Alanine racemase, the bacterial enzyme that interconverts L- and D-alanine, poses a problem of mixed chemistry at this site. Leucine and tryptophan side chains lie among arginines, glutamines and acidic residues, so a binder has to cover nonpolar surface while accommodating polar groups that are costly to strip of water. All structures and outcomes here are computed rather than measured, and every statement about binding is a prediction from a modelled interface.

The target sequence is: MRCRIILDSEALRHNYLTFKQLSAPSVAIPVVKSNAYGHGLKEVYTALSILNPPWFGVNYLTEAKELRALGYTGRILVVGPVSAEGVSLAAELDLDIFLVESHMLKAWFELKAKPRGHLKIDTGMSRQGFLPEEIPTYFAQFKAPENKDRLVGICSHFSNVEDVLAQSYALQQLATFERVSTMFSDAGFKLMPHIAASSSALIMPNARFALSRIGISLYGMWPSRTNQLSFLQSQGERIELKPVMKWKTEIAIVKKVHAGQFIGYGCTYKALRDMRIAVLPVGYYEGYPRLASNRGHVLINGEQCPIVGRICMNMMMVDTTHLDTVDVGTPVTLIGRDGDEVIEASTIGDWAETIHYEIVTQLNSAIPKVLS

The starting design, a 75-residue minibinder, is: SQESYIKQIIELIKFLIREVKFYTNMIIEKLEDLAEGKDPERTIEQIERLSAKLARNLNLLYQAIQLLIKAVRES

The binder meets the target with two helices. Each mutant is compared with the template, meaning the best design so far, and all mutations are in the binder.

Q: How would L12R change the interaction with the target?

A: It is predicted to weaken it. Leu12, on binder helix 1, rests against target Gln228. With arginine there, the binder cannot be placed reliably, so its new contacts are unknown. A long, charged side chain is plausibly a poor substitute for compact nonpolar packing, especially near target Arg225.

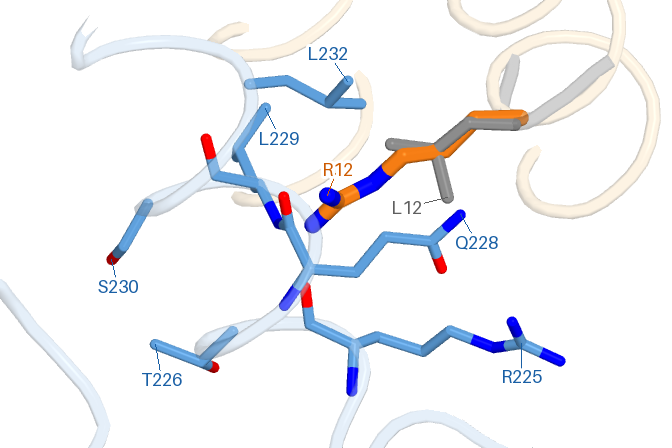
L12R is overlaid on the template's pose near target Arg225, Gln228 and Leu229, with the old side chain gray, the new one orange and target residues blue. Here and below, any dashes link polar atoms that lie close in one sampled model; the text goes by what most predictions agree on, which may be fewer bonds.

Q: Does L12N/R56L/L67T improve complementarity at the interface?

A: No, predicted binding worsens. In the template, binder Leu12 meets target Gln228, while on helix 2 Arg56 grazes target Thr226 and Leu67 lies against target Leu232 and Gln233. The mutant has no dependable pose. Making two packing leucines polar is a likely cost, but the three effects cannot be separated.

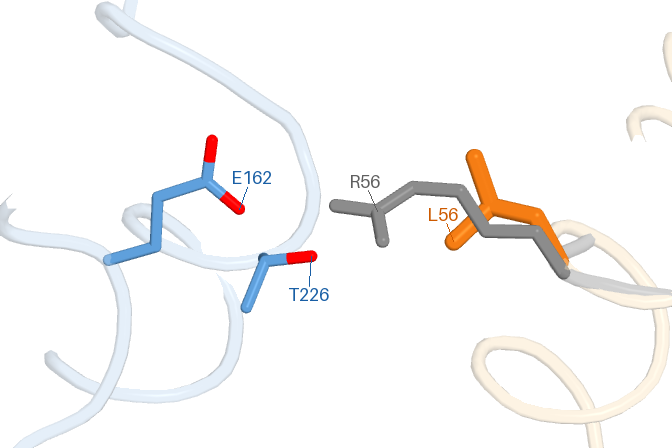
R56L is overlaid on the template's pose beside target Glu162 and Thr226.

Q: Would swapping the template for the L60W mutant improve our hit?

A: Yes, it is a predicted improvement, and this mutant becomes the template. Leu60, on helix 2, contacts target Arg225 and Thr226, whereas tryptophan spans Arg225 and Leu229. Elsewhere, binder Leu12 reaches target Arg225, binder Phe15 reaches target Val342, and binder Arg18 hydrogen-bonds to the backbone of target Asp340. The salt bridge from binder Arg49 to target Glu353 is lost. The benefit may owe as much to these wider adjustments as to the ring itself.

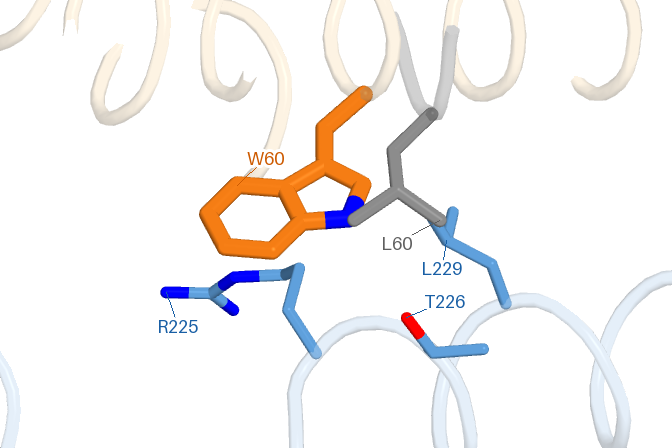
L60W is shown with target Arg225, Thr226 and Leu229.

Q: How would F15L/K53Q/W60R alter the interaction?

A: It is expected to weaken it greatly. Phe15, on helix 1, lies against target Arg225, Val342 and Glu344. Lys53, on helix 2, touches target Asp350 and pairs with target Glu353, while binder Trp60 covers target Arg225 and Leu229. No reliable arrangement emerges for the mutant. Removing a salt bridge and putting a positive charge beside target Arg225 could both hurt, though no single mutation can be blamed.

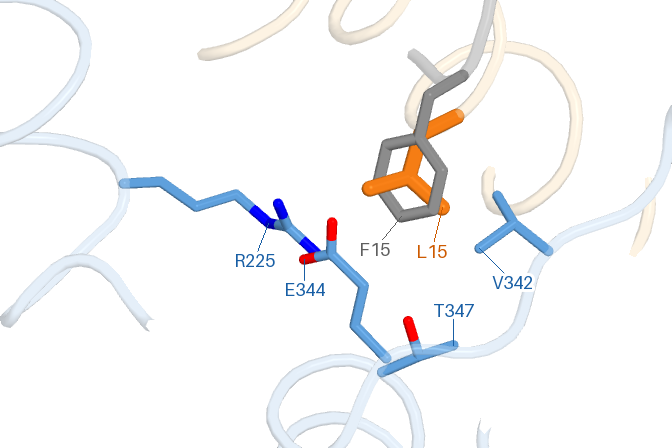
F15L is shown with target Arg225, Val342, Glu344 and Thr347.

Q: Does F15D give a better fit to the target?

A: No, modelled binding worsens. The ring's packing against target Arg225, Val342 and Glu344 gives way to a carboxylate near the negative Glu344. Binder Arg49 regains its salt bridge with target Glu353, but binder Gln2 loses its hydrogen bond to target Arg238, and binder Tyr23 leaves target Trp351. In this template, the aspartate seems to incur repulsion without enough compensation.

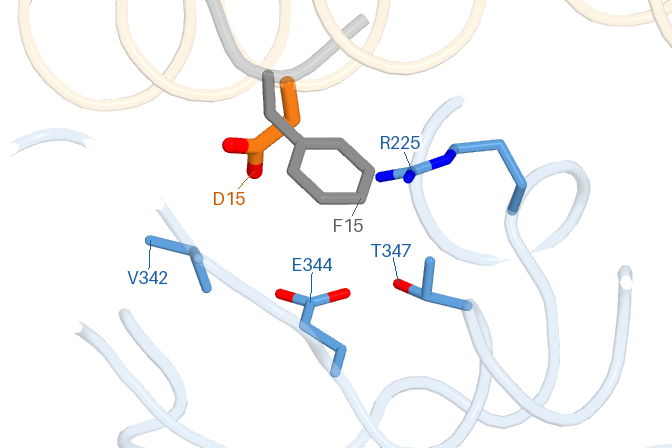
F15D is shown with target Arg225, Val342, Glu344 and Thr347.

Q: Would the R56Y mutant make a better hit than the template?

A: No, it is a large predicted setback. In the current template, binder Arg56 forms a salt bridge with target Asp350. Neutral tyrosine cannot reproduce that pairing, which may explain the drop, although the mutant's placement is too uncertain to show what the ring does.

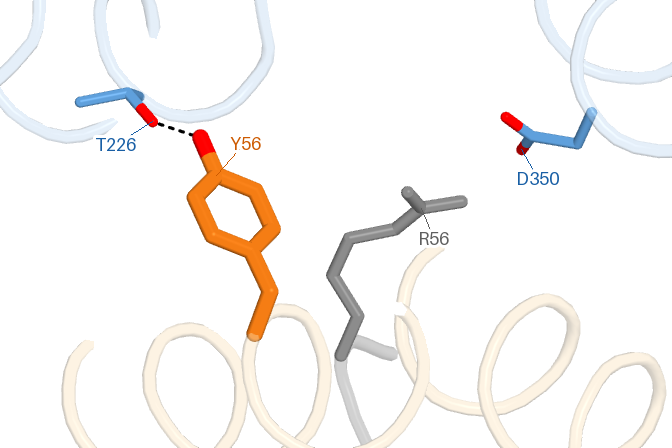
R56Y is shown with target Thr226 and Asp350.

Q: What would Y5Q/F15Y do to the interaction?

A: It is predicted to weaken it. Tyr5, on helix 1, hydrogen-bonds to the backbone of target Leu232 and nestles against Leu232 and Arg238. Glutamine can form hydrogen bonds but lacks that broad ring. Binder Phe15, which contacts target Arg225, Val342 and Glu344, gains a hydroxyl that may be awkward to accommodate. The mutant yields no trustworthy pose, and either mutation could be responsible.

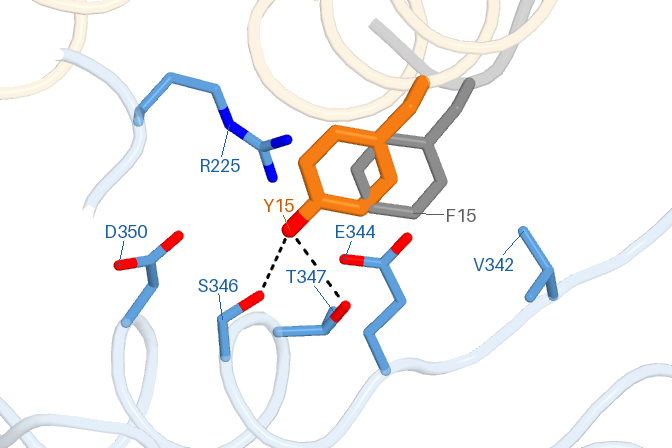
F15Y is shown with target residues including Arg225, Val342 and Glu344.

Q: Does R56K/W60I/E74Y make the interface more complementary?

A: No, computed binding worsens. These helix 2 mutations replace Arg56, which pairs with target Asp350, Trp60, which covers target Arg225 and Leu229, and Glu74, which only brushes target Arg238. The mutant's contacts are unresolved. Lysine keeps the charge but changes the hydrogen-bonding geometry, and branched isoleucine may fit its spot poorly, but neither idea is tested alone.

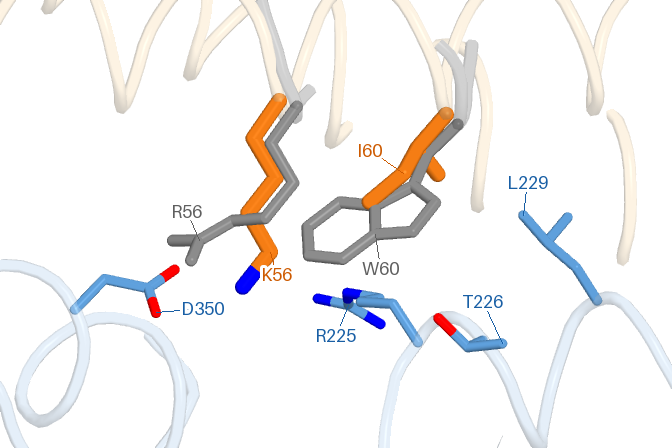
W60I and R56K are shown with target Arg225, Thr226, Leu229 and Asp350.

Q: Would exchanging the template for the E19A mutant improve our hit?

A: Yes, predicted binding improves, and E19A joins L60W in the template. Glu19, on helix 1, makes only glancing contact with target Thr347, as alanine does with target Asp350. The gains lie elsewhere: binder Leu12 reaches target Leu229, and target Asp350 receives packing from binder Phe22 and a hydrogen bond from binder Tyr23. Binder Arg18 loses its bond to target Asp340, and Phe22 leaves target Gly296 and His297. Since Glu19 sits near Asp350 in the starting design, removing its charge may let the helix settle against this acidic patch.

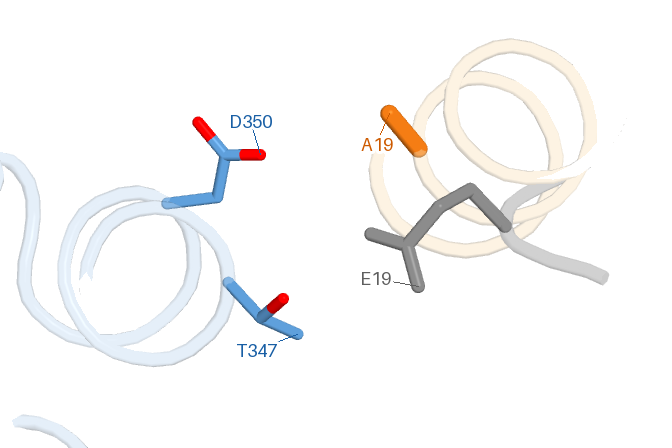
E19A is shown with target Thr347 and Asp350.

Q: How would Q8T affect the interaction?

A: It is expected to weaken it. Gln8, on helix 1, leans against target Glu240, whereas threonine makes no persistent contact. The shorter side chain probably cannot reach this target loop, and its branching is also less suited to a helix.

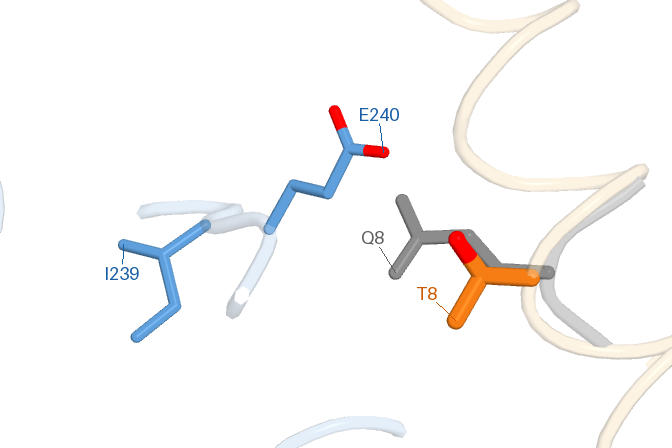
Q8T is shown with target Ile239 and Glu240.

Q: Does Q8D improve complementarity with the target?

A: No, predicted binding worsens. Aspartate also gives up the contact with target Glu240 without finding another, and binder Gln2 loses its hydrogen bond to target Arg238. A negative charge may be unwelcome here, but insufficient reach would account for both position 8 mutants.

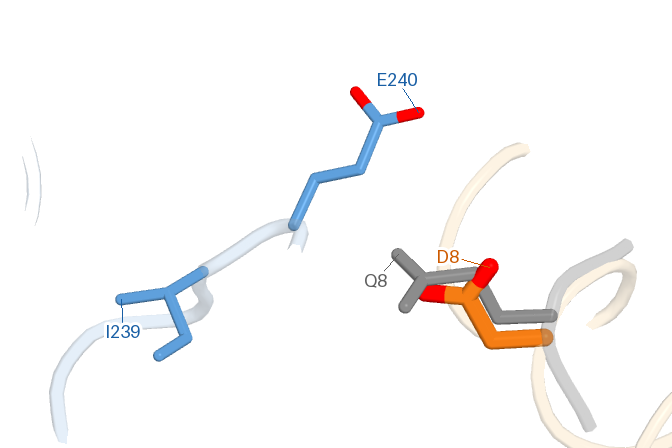
Q8D is shown with target Ile239 and Glu240.

Q: Would replacing the template with the L12A mutant improve our hit?

A: No, the prediction is a major setback. Binder Leu12 now fits against target Arg225, Gln228 and Leu229, and the alanine mutant has no well-defined pose. A methyl group probably leaves that space unfilled. Together with L12R, this suggests that both size and nonpolar character matter here.

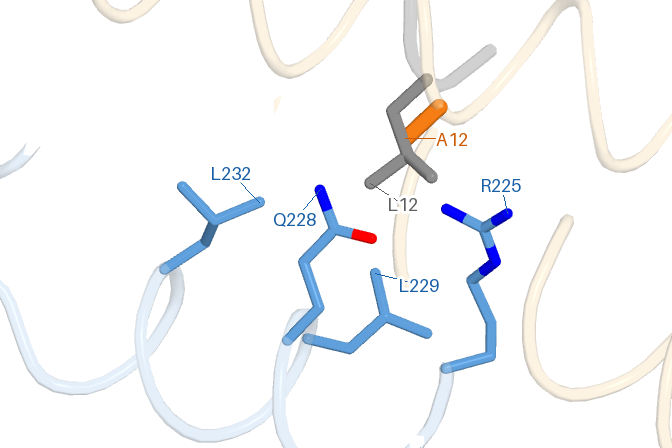
L12A is shown with target Arg225, Gln228, Leu229 and Leu232.

Q: How would Y23F/L50F/W60L change the interaction?

A: It is predicted to strengthen it, and all three mutations enter the template. On helix 1, Phe23 keeps tyrosine's packing against target Asp350 but drops the hydrogen bond. On helix 2, Phe50 reaches target Glu353, where leucine has no lasting contact. Binder Leu60 retains tryptophan's contacts with target Arg225 and Leu229, and lies against Thr226 instead of hydrogen-bonding to it. Binder Leu12 loses touch with target Arg225. The added contact at position 50 may help, but the result does not show that leucine alone beats tryptophan at position 60.

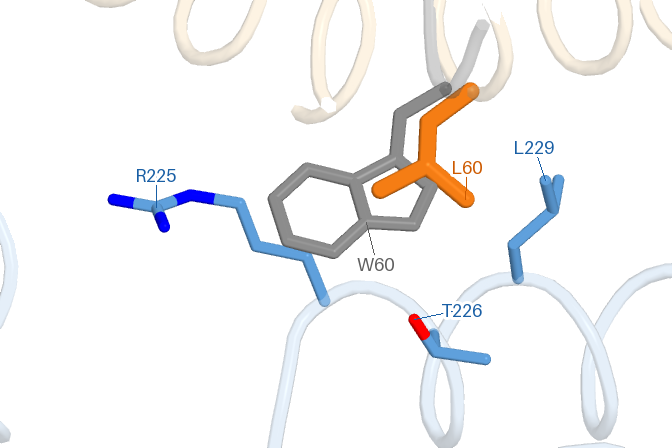
W60L is shown with target Arg225, Thr226 and Leu229.

Q: Does F15D/E32Q improve the fit at the interface?

A: Yes, modelled binding improves, and both mutations are kept. Binder Phe15 rests against target Arg225 and Glu344. Aspartate again sits near the like charge of Glu344, but this time it also forms a salt bridge with Arg225. Position 32, on helix 1, has no consistent target contact before or after. The salt bridge may offset the repulsion, and the removal of binder Glu19, one turn away, may make an acid easier to accept. E32Q also balances the added charge, so neither mutation earns sole credit.

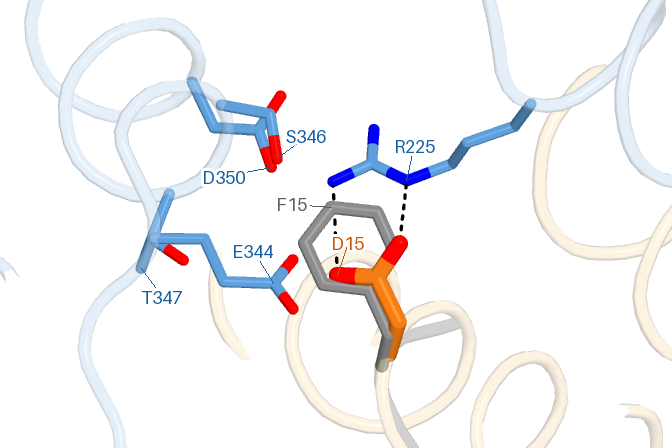
F15D is shown with target residues including Arg225, Glu344 and Asp350.

This last mutant is the best design overall and is predicted to bind far better than the start, from which it differs by F15D/E19A/Y23F/E32Q/L50F.

Its sequence is: SQESYIKQIIELIKDLIRAVKFFTNMIIEKLQDLAEGKDPERTIEQIERFSAKLARNLNLLYQAIQLLIKAVRES

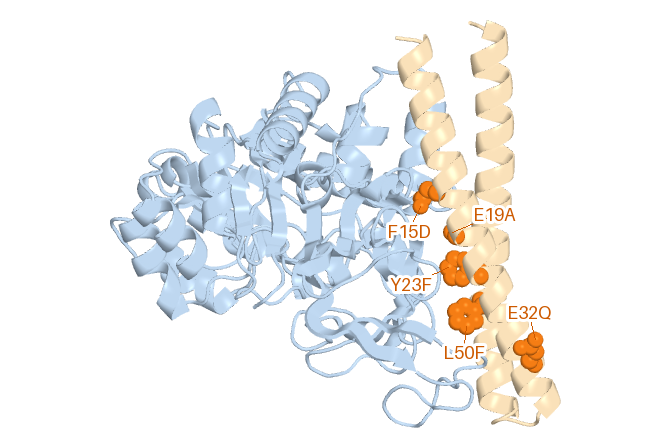
The whole final complex is shown with the target pale blue, the binder pale orange and the side chains that differ from the start as orange spheres.

The predictions favor nonpolar packing along the target stretch from Arg225 to Gln233, supplied in the confidently modelled final interface by binder Leu12, Leu16, Leu60 and Leu67. The case for leucine is clearest at position 12, while position 60 also accepts tryptophan. Binder Tyr5 and Gln8 combine packing with hydrogen bonds to the target backbone, and binder Arg56 and Gln63 hydrogen-bond to target Thr226 and Gln233, respectively.

Around target Arg295, Asp350, Trp351 and Glu353, the favored binder offers Phe22, Phe23, Met26 and Phe50 for packing, Arg49 to pair with Glu353, and a small, neutral residue at position 19. Binder position 15 depends on its surroundings: phenylalanine provides packing, and aspartate appears in a favored design only when it pairs with target Arg225.

In the binder, the predictions argue against shrinking or charging Leu12, shortening Gln8, replacing Arg56 with tyrosine, and placing an acid near the target's carboxylates without a positive partner.